# Side-chain replacements in a nanobody directed at an LRAT domain-containing protein

On its target, an LRAT domain-containing protein from Acinetobacter wuhouensis, the starting nanobody covers a helical stretch and the strands and loops beside it, a surface that mixes aromatic and charged side chains. All structures and binding outcomes reported here are computed, and none has been measured.

Target sequence: MGAGLINSLRDKVKPKVGSVVYCGLAFNQVEHSGIYVGYNKIIHLDGSGKIEAVTPKQFLNRLDGTNLALHIYVPCKGTTPIGLKRCAERARAKLGEKLKYNLFFNNCHKFSSYCLTGDINSDTTFFKLEETTHSKLGTDNWRIWDLPD

Starting nanobody sequence: QVQLVESGGGLVQAGGSLRLSCAVSGRTSSTYTVGWFRQAPGKEREFVAGIRWIGIDTYVADSAKGRFTISRDNAKNSVYLQMDSLKPEDTALYYCAALLPGRTYSGMRASRYDYWGQGTQVTVSS

Numbering runs sequentially along each chain and follows no antibody scheme. At the outset, the binder's T33, R52, Y59 and M108 gather around target F127, while its R52 and R109 form salt bridges with target E130 and E131, respectively. Replacements are made in the binder, each time on the best sequence so far, called the working design.

Design 1. Introducing T58S (CDR2) and Y105F (CDR3) raises the predicted affinity for the target. Binder Y105 lies against target E130, T133, H134 and D140 to W142, and hydrogen-bonds to T139. Phenylalanine keeps this packing and loses that bond, but adds contact with target P75 and T139 and a backbone hydrogen bond to D140. Position 58 only grazes target T125 as either residue. A closer fit of the ring may explain the gain, although neither replacement is tested alone. Both are carried forward.

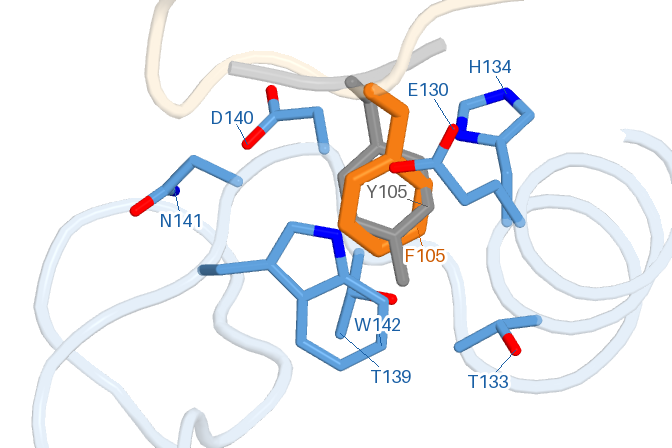
Y105F among target E130, T133, H134 and T139 to W142, with the old side chain in gray, the new one in orange and target residues in blue. Only one of the repeated predictions is pictured each time, with dashes for its possible hydrogen bonds; the text goes by what most predictions agree on, which may be fewer bonds.

Design 2. The variant with R52L (CDR2) and T104N (CDR3) is predicted to perform far worse than the working design, and no reliable complex emerges. Binder R52 both packs against target F127 and pairs with E130, whereas T104 hardly reaches target D140 and N141. Leucine cannot form the salt bridge, which makes R52L the likelier cause. Neither is kept.

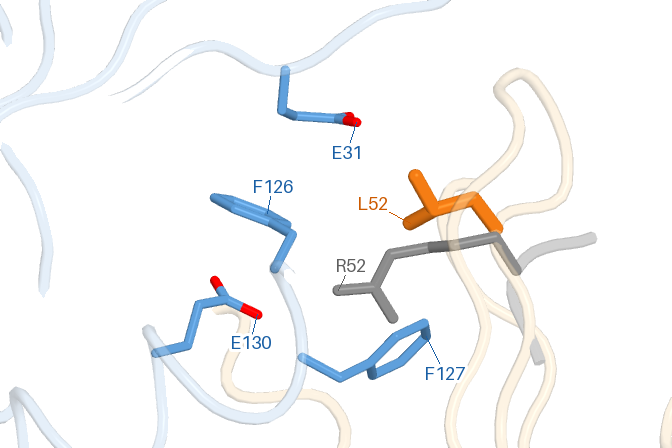
R52L beside target E31, F126, F127 and E130.

Design 3. If the binder takes on Y59F (CDR2) and F105N (CDR3), its predicted engagement with the target is roughly preserved. F59 rests on target F127 and K128 as the tyrosine does. N105 gives up the ring's broad packing and only brushes target Y22 and E130, while binder R109 gains packing on target E131. The ring at 105 thus seems less essential than its contacts suggest. The working design is unchanged.

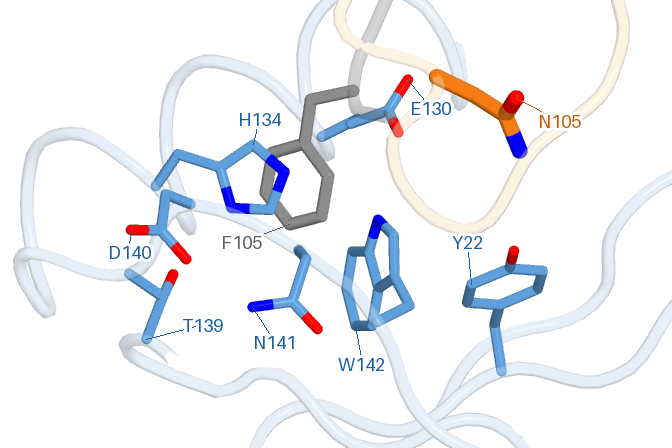
F105N with target Y22, E130, H134 and T139 to W142.

Design 4. The effect of Y59P (CDR2) with R109I (CDR3) is to reduce predicted binding sharply, leaving the complex unresolved. Binder R109 forms a salt bridge with target E131 and a hydrogen bond with H134, and isoleucine can supply neither. Proline removes the ring that lies on target F127 and K128 and may also distort the binder's backbone. Either could be responsible, and both are discarded.

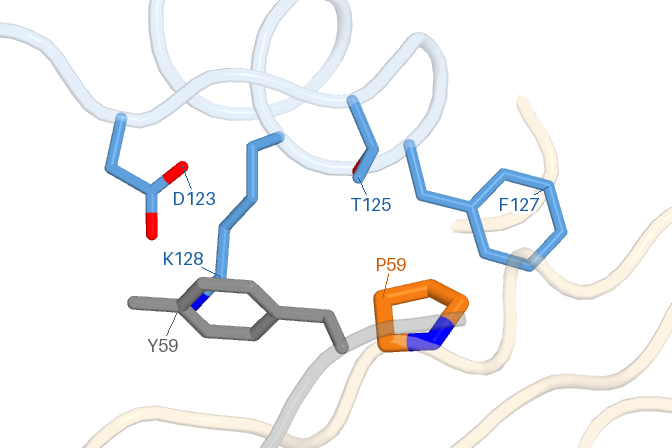
Y59P near target D123, T125, F127 and K128.

Design 5. Introducing G50S and D57E, both in CDR2, greatly lowers the predicted affinity, and the binder cannot be placed with confidence. Binder G50 makes only marginal contact with target F127, but D57 packs on target F126 and F127 and hydrogen-bonds to their backbone. Glutamate keeps the charge yet may be too long for these bonds, and serine puts a hydroxyl near an aromatic ring. Neither is retained.

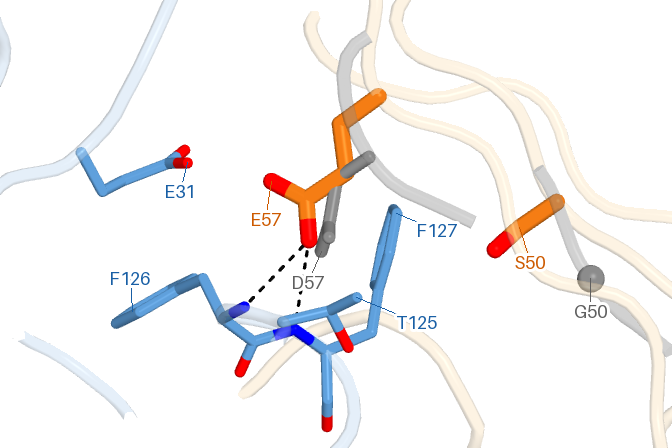
D57E and G50S with target E31, T125, F126 and F127.

Design 6. Against the target, the variant carrying Y59G (CDR2) and R112H (CDR3) is predicted to outperform the working design. Glycine gives up the packing on target F127 and K128, but K128 now forms a salt bridge with binder framework residue D62 and a hydrogen bond with the backbone of binder V60. Removing the ring may let the lysine approach. Binder R112, by now only skimming target D140, becomes a histidine that packs on H134, while binder R109 loses its hold on that residue. Binder Y32 also gains a hydrogen bond to target E130. Both replacements are carried forward.

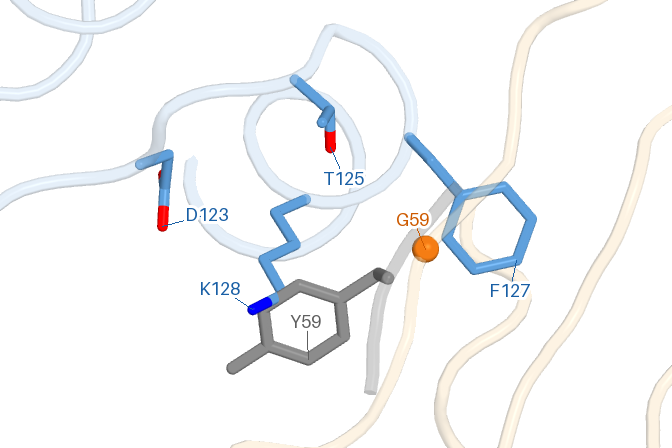
Y59G near target D123, T125, F127 and K128.

Design 7. With G102V and G107D, both in CDR3, engagement is expected to be severely impaired, and no dependable binding mode is found. These glycines lie just within reach of target R10 and F127, respectively. Aspartate would bring a negative charge near the target's F127 ring and acidic E131, and either side chain could restrict a loop conformation that glycine permits. Both glycines stay.

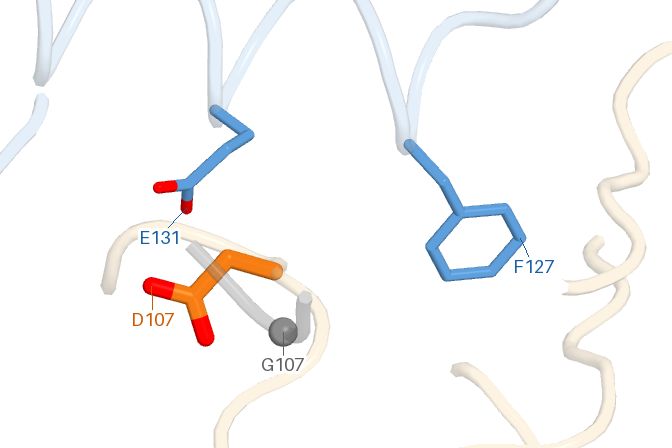
G107D next to target F127 and E131.

Design 8. Together, G50L and G55S in CDR2 boost predicted binding. Where the glycines scarcely meet the target, L50 packs on target F127, and S55 packs on Q29 and hydrogen-bonds to E31. The binder shifts, gaining packing of its I54 on target N28, S106 on E131 and R109 on H134. It loses the hydrogen bonds from its Y32 and V60 and the contact of its T33 with target F127. Each new side chain appears to fill an opening with matching chemistry, nonpolar at the ring and polar at the carboxylate. This becomes the working design.

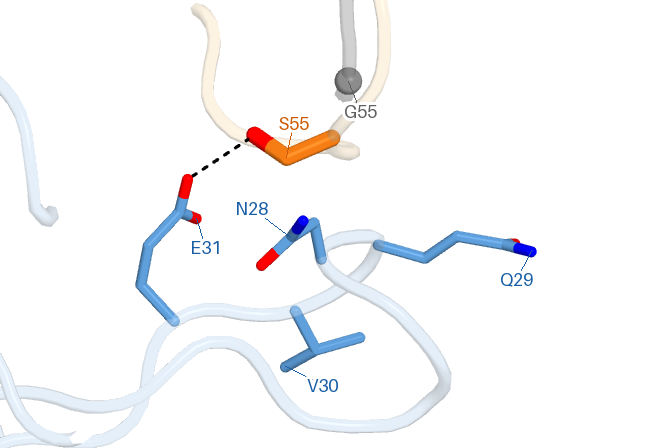
G55S beside target N28, Q29, V30 and E31.

Design 9. Introducing S58T (CDR2) and T104L (CDR3) lowers the predicted affinity markedly and yields no credible complex. Binder S58 has only glancing contact with target T125 and F127, as does binder T104 with target D140. Such light contacts do not account for the loss, particularly as threonine occupies position 58 in the starting nanobody. Neither is kept.

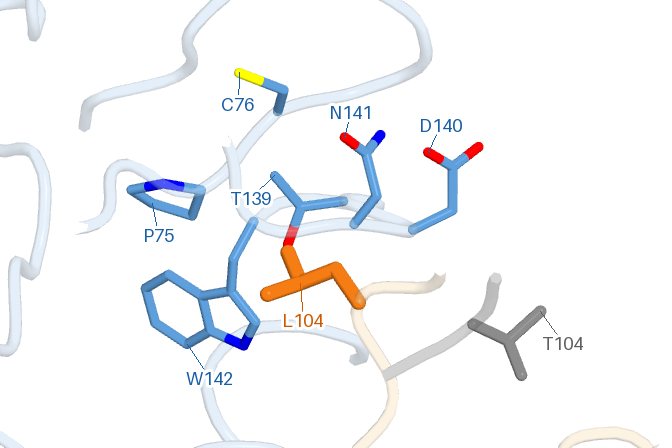
T104L, with the variant laid onto the earlier design's pose, near target P75, C76 and T139 to W142.

Design 10. The variant with Y32G (CDR1) and L50A (CDR2) is predicted to fall far below the working design, with its position on the target uncertain. Alanine is probably too short to keep the leucine's packing on target F127. However, earlier designs manage with glycine there, so the loss of binder Y32 may also matter, even though it sits only loosely against target Y22, F126 and E130. Both are dropped.

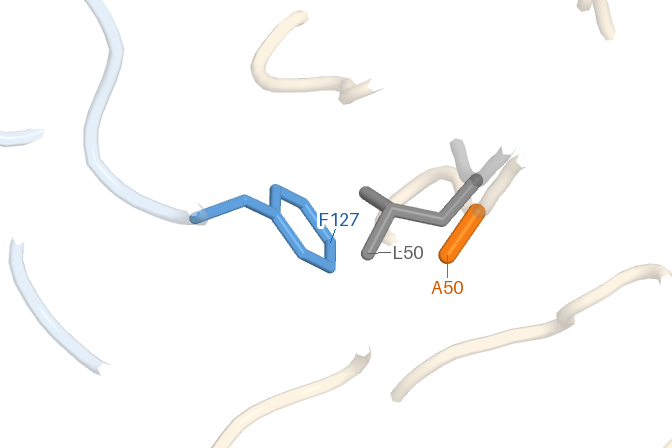
L50A facing target F127.

Design 11. If the binder takes on S55E (CDR2) and S106R (CDR3), its engagement will likely be much impaired, and no trustworthy structure results. Binder S55 hydrogen-bonds to target E31, which would tend to repel a glutamate. Binder S106 hydrogen-bonds to target E131 and fits against it and H134, where arginine may be too bulky despite its complementary charge. Both serines remain.

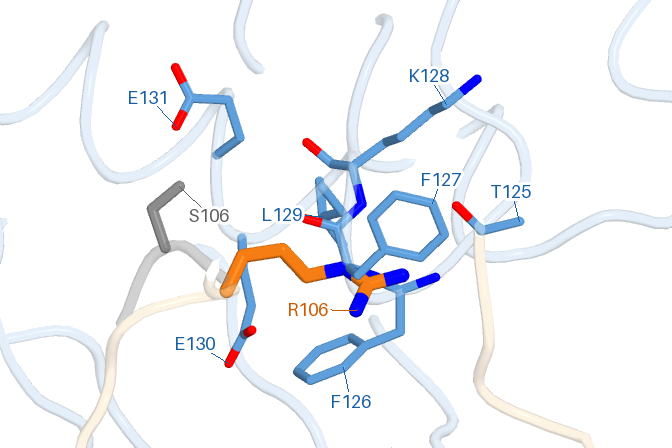
S106R, with the variant laid onto the earlier design's pose, beside target T125 to E131.

Design 12. The effect of S55R (CDR2) with R103E (CDR3) is a steep drop in predicted binding, again without a well-defined complex. Arginine could in principle pair with target E31, but may not fit where serine nestles against Q29. Since both charges fare badly at 55, size is a plausible common factor. Binder R103 lies at the fringe of target D140 and N141, where glutamate could add repulsion. Neither is adopted.

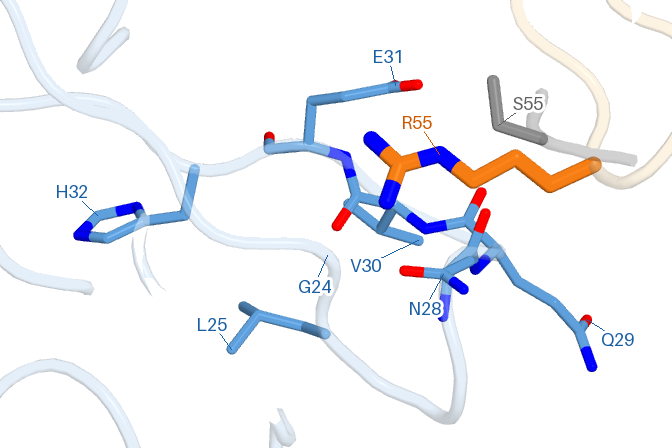
S55R, with the variant laid onto the earlier design's pose, near target G24, L25 and N28 to H32.

Design 13. Introducing S58F (CDR2) and F105M (CDR3) lowers the predicted affinity. F58 gains no real packing and merely grazes target F127. Binder F105, which at this stage packs only on target D140, gives way to a methionine resting on N141. Binder S106 and R109 lose their packing on target H134, and binder M108 loses its packing on K128. This loosening along the helix may explain the decline, and the working design stands.

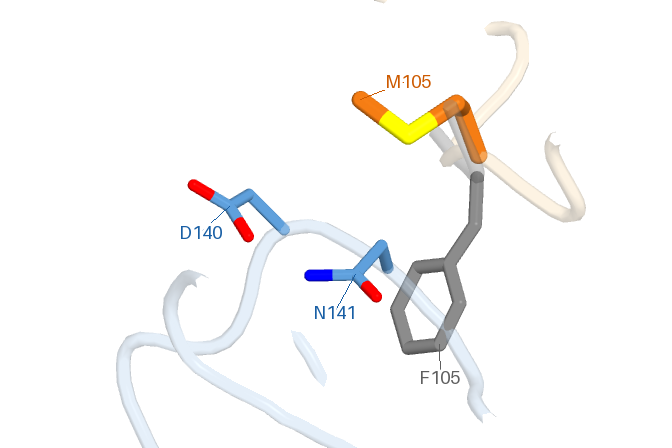
F105M with target D140 and N141, the old binder laid onto the new pose.

Design 14. The variant with F105H and M108Y, both in CDR3, is predicted to perform far worse than the working design. H105 leaves target D140, hydrogen-bonds to Y22 and the W142 backbone, and packs on Y73 and W142. Whereas binder M108 lies across target F127, K128 and E131, tyrosine packs on E130 and E131 and hydrogen-bonds to the backbone of F127 and E131. The binder moves, bringing its Y32 and R52 to target E31, but its framework F47 leaves F127 and its S55 leaves Q29 and E31. The new bonds apparently fail to make up for those losses. Neither replacement is kept.

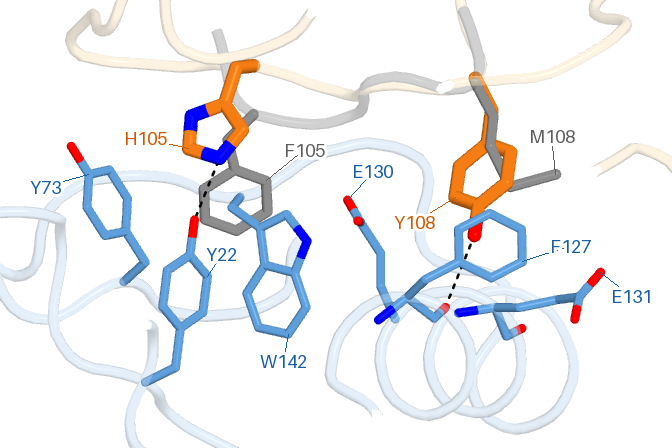
F105H and M108Y with target Y22, Y73, F127, E130, E131 and W142, the old binder laid onto the new pose.

Design 15. With I54Y and S58T, both in CDR2, engagement is expected to be strongly impaired, and the complex cannot be modelled reliably. Binder I54 packs on target N28, and a tyrosine may crowd that loop. S58T also occurs in design 9, so it may contribute despite the slight contact of that position with target T125 and F127. Both are discarded.

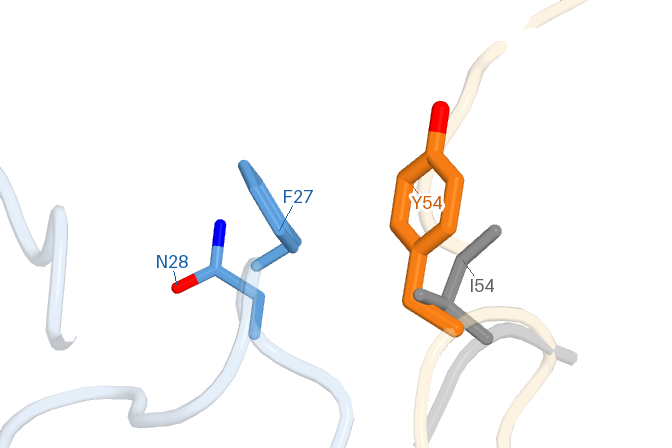
I54Y beside target F27 and N28.

The best sequence overall is design 8, which carries G50L, G55S, T58S, Y59G, Y105F and R112H. It is predicted to bind far better than the starting nanobody, and its interface is modelled with confidence.

Final nanobody sequence: QVQLVESGGGLVQAGGSLRLSCAVSGRTSSTYTVGWFRQAPGKEREFVALIRWISIDSGVADSAKGRFTISRDNAKNSVYLQMDSLKPEDTALYYCAALLPGRTFSGMRASHYDYWGQGTQVTVSS

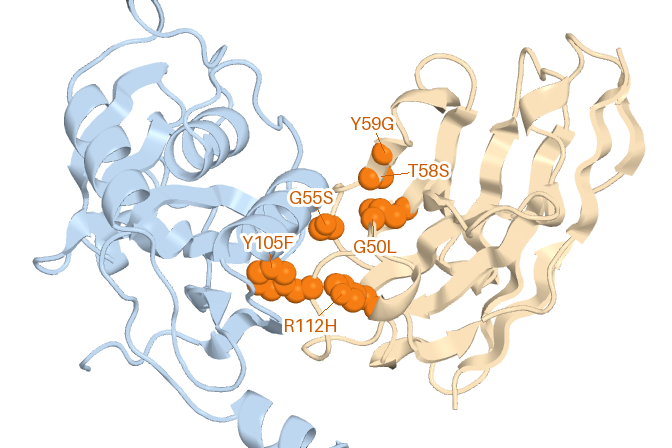
The final complex, with the target in pale blue, the binder in pale orange and side chains that differ from the start as orange spheres.

Because the replacements come in pairs, preferences at single positions remain inferences. The predictions favor a binder that encloses target F127 with nonpolar side chains (F47, L50 and M108) and the arm of R52, while a short carboxylate, D57, holds the target backbone at F126 and F127. They favor complementary charges along the helix, with binder R52 at target E130, R109 at E131 and D62 at K128, the last apparently helped by glycine at 59. Small hydroxyl side chains suit binder positions 55 and 106, facing target E31 and E131. Binder I54 against target N28 and H112 against H134 complete the edges, while the ring at 105 appears less critical. The predictions argue against removing the salt-bridging arginines, lengthening D57, placing long charged residues at 55 or 106, enlarging I54, S58 or M108, and replacing both CDR3 glycines at 102 and 107.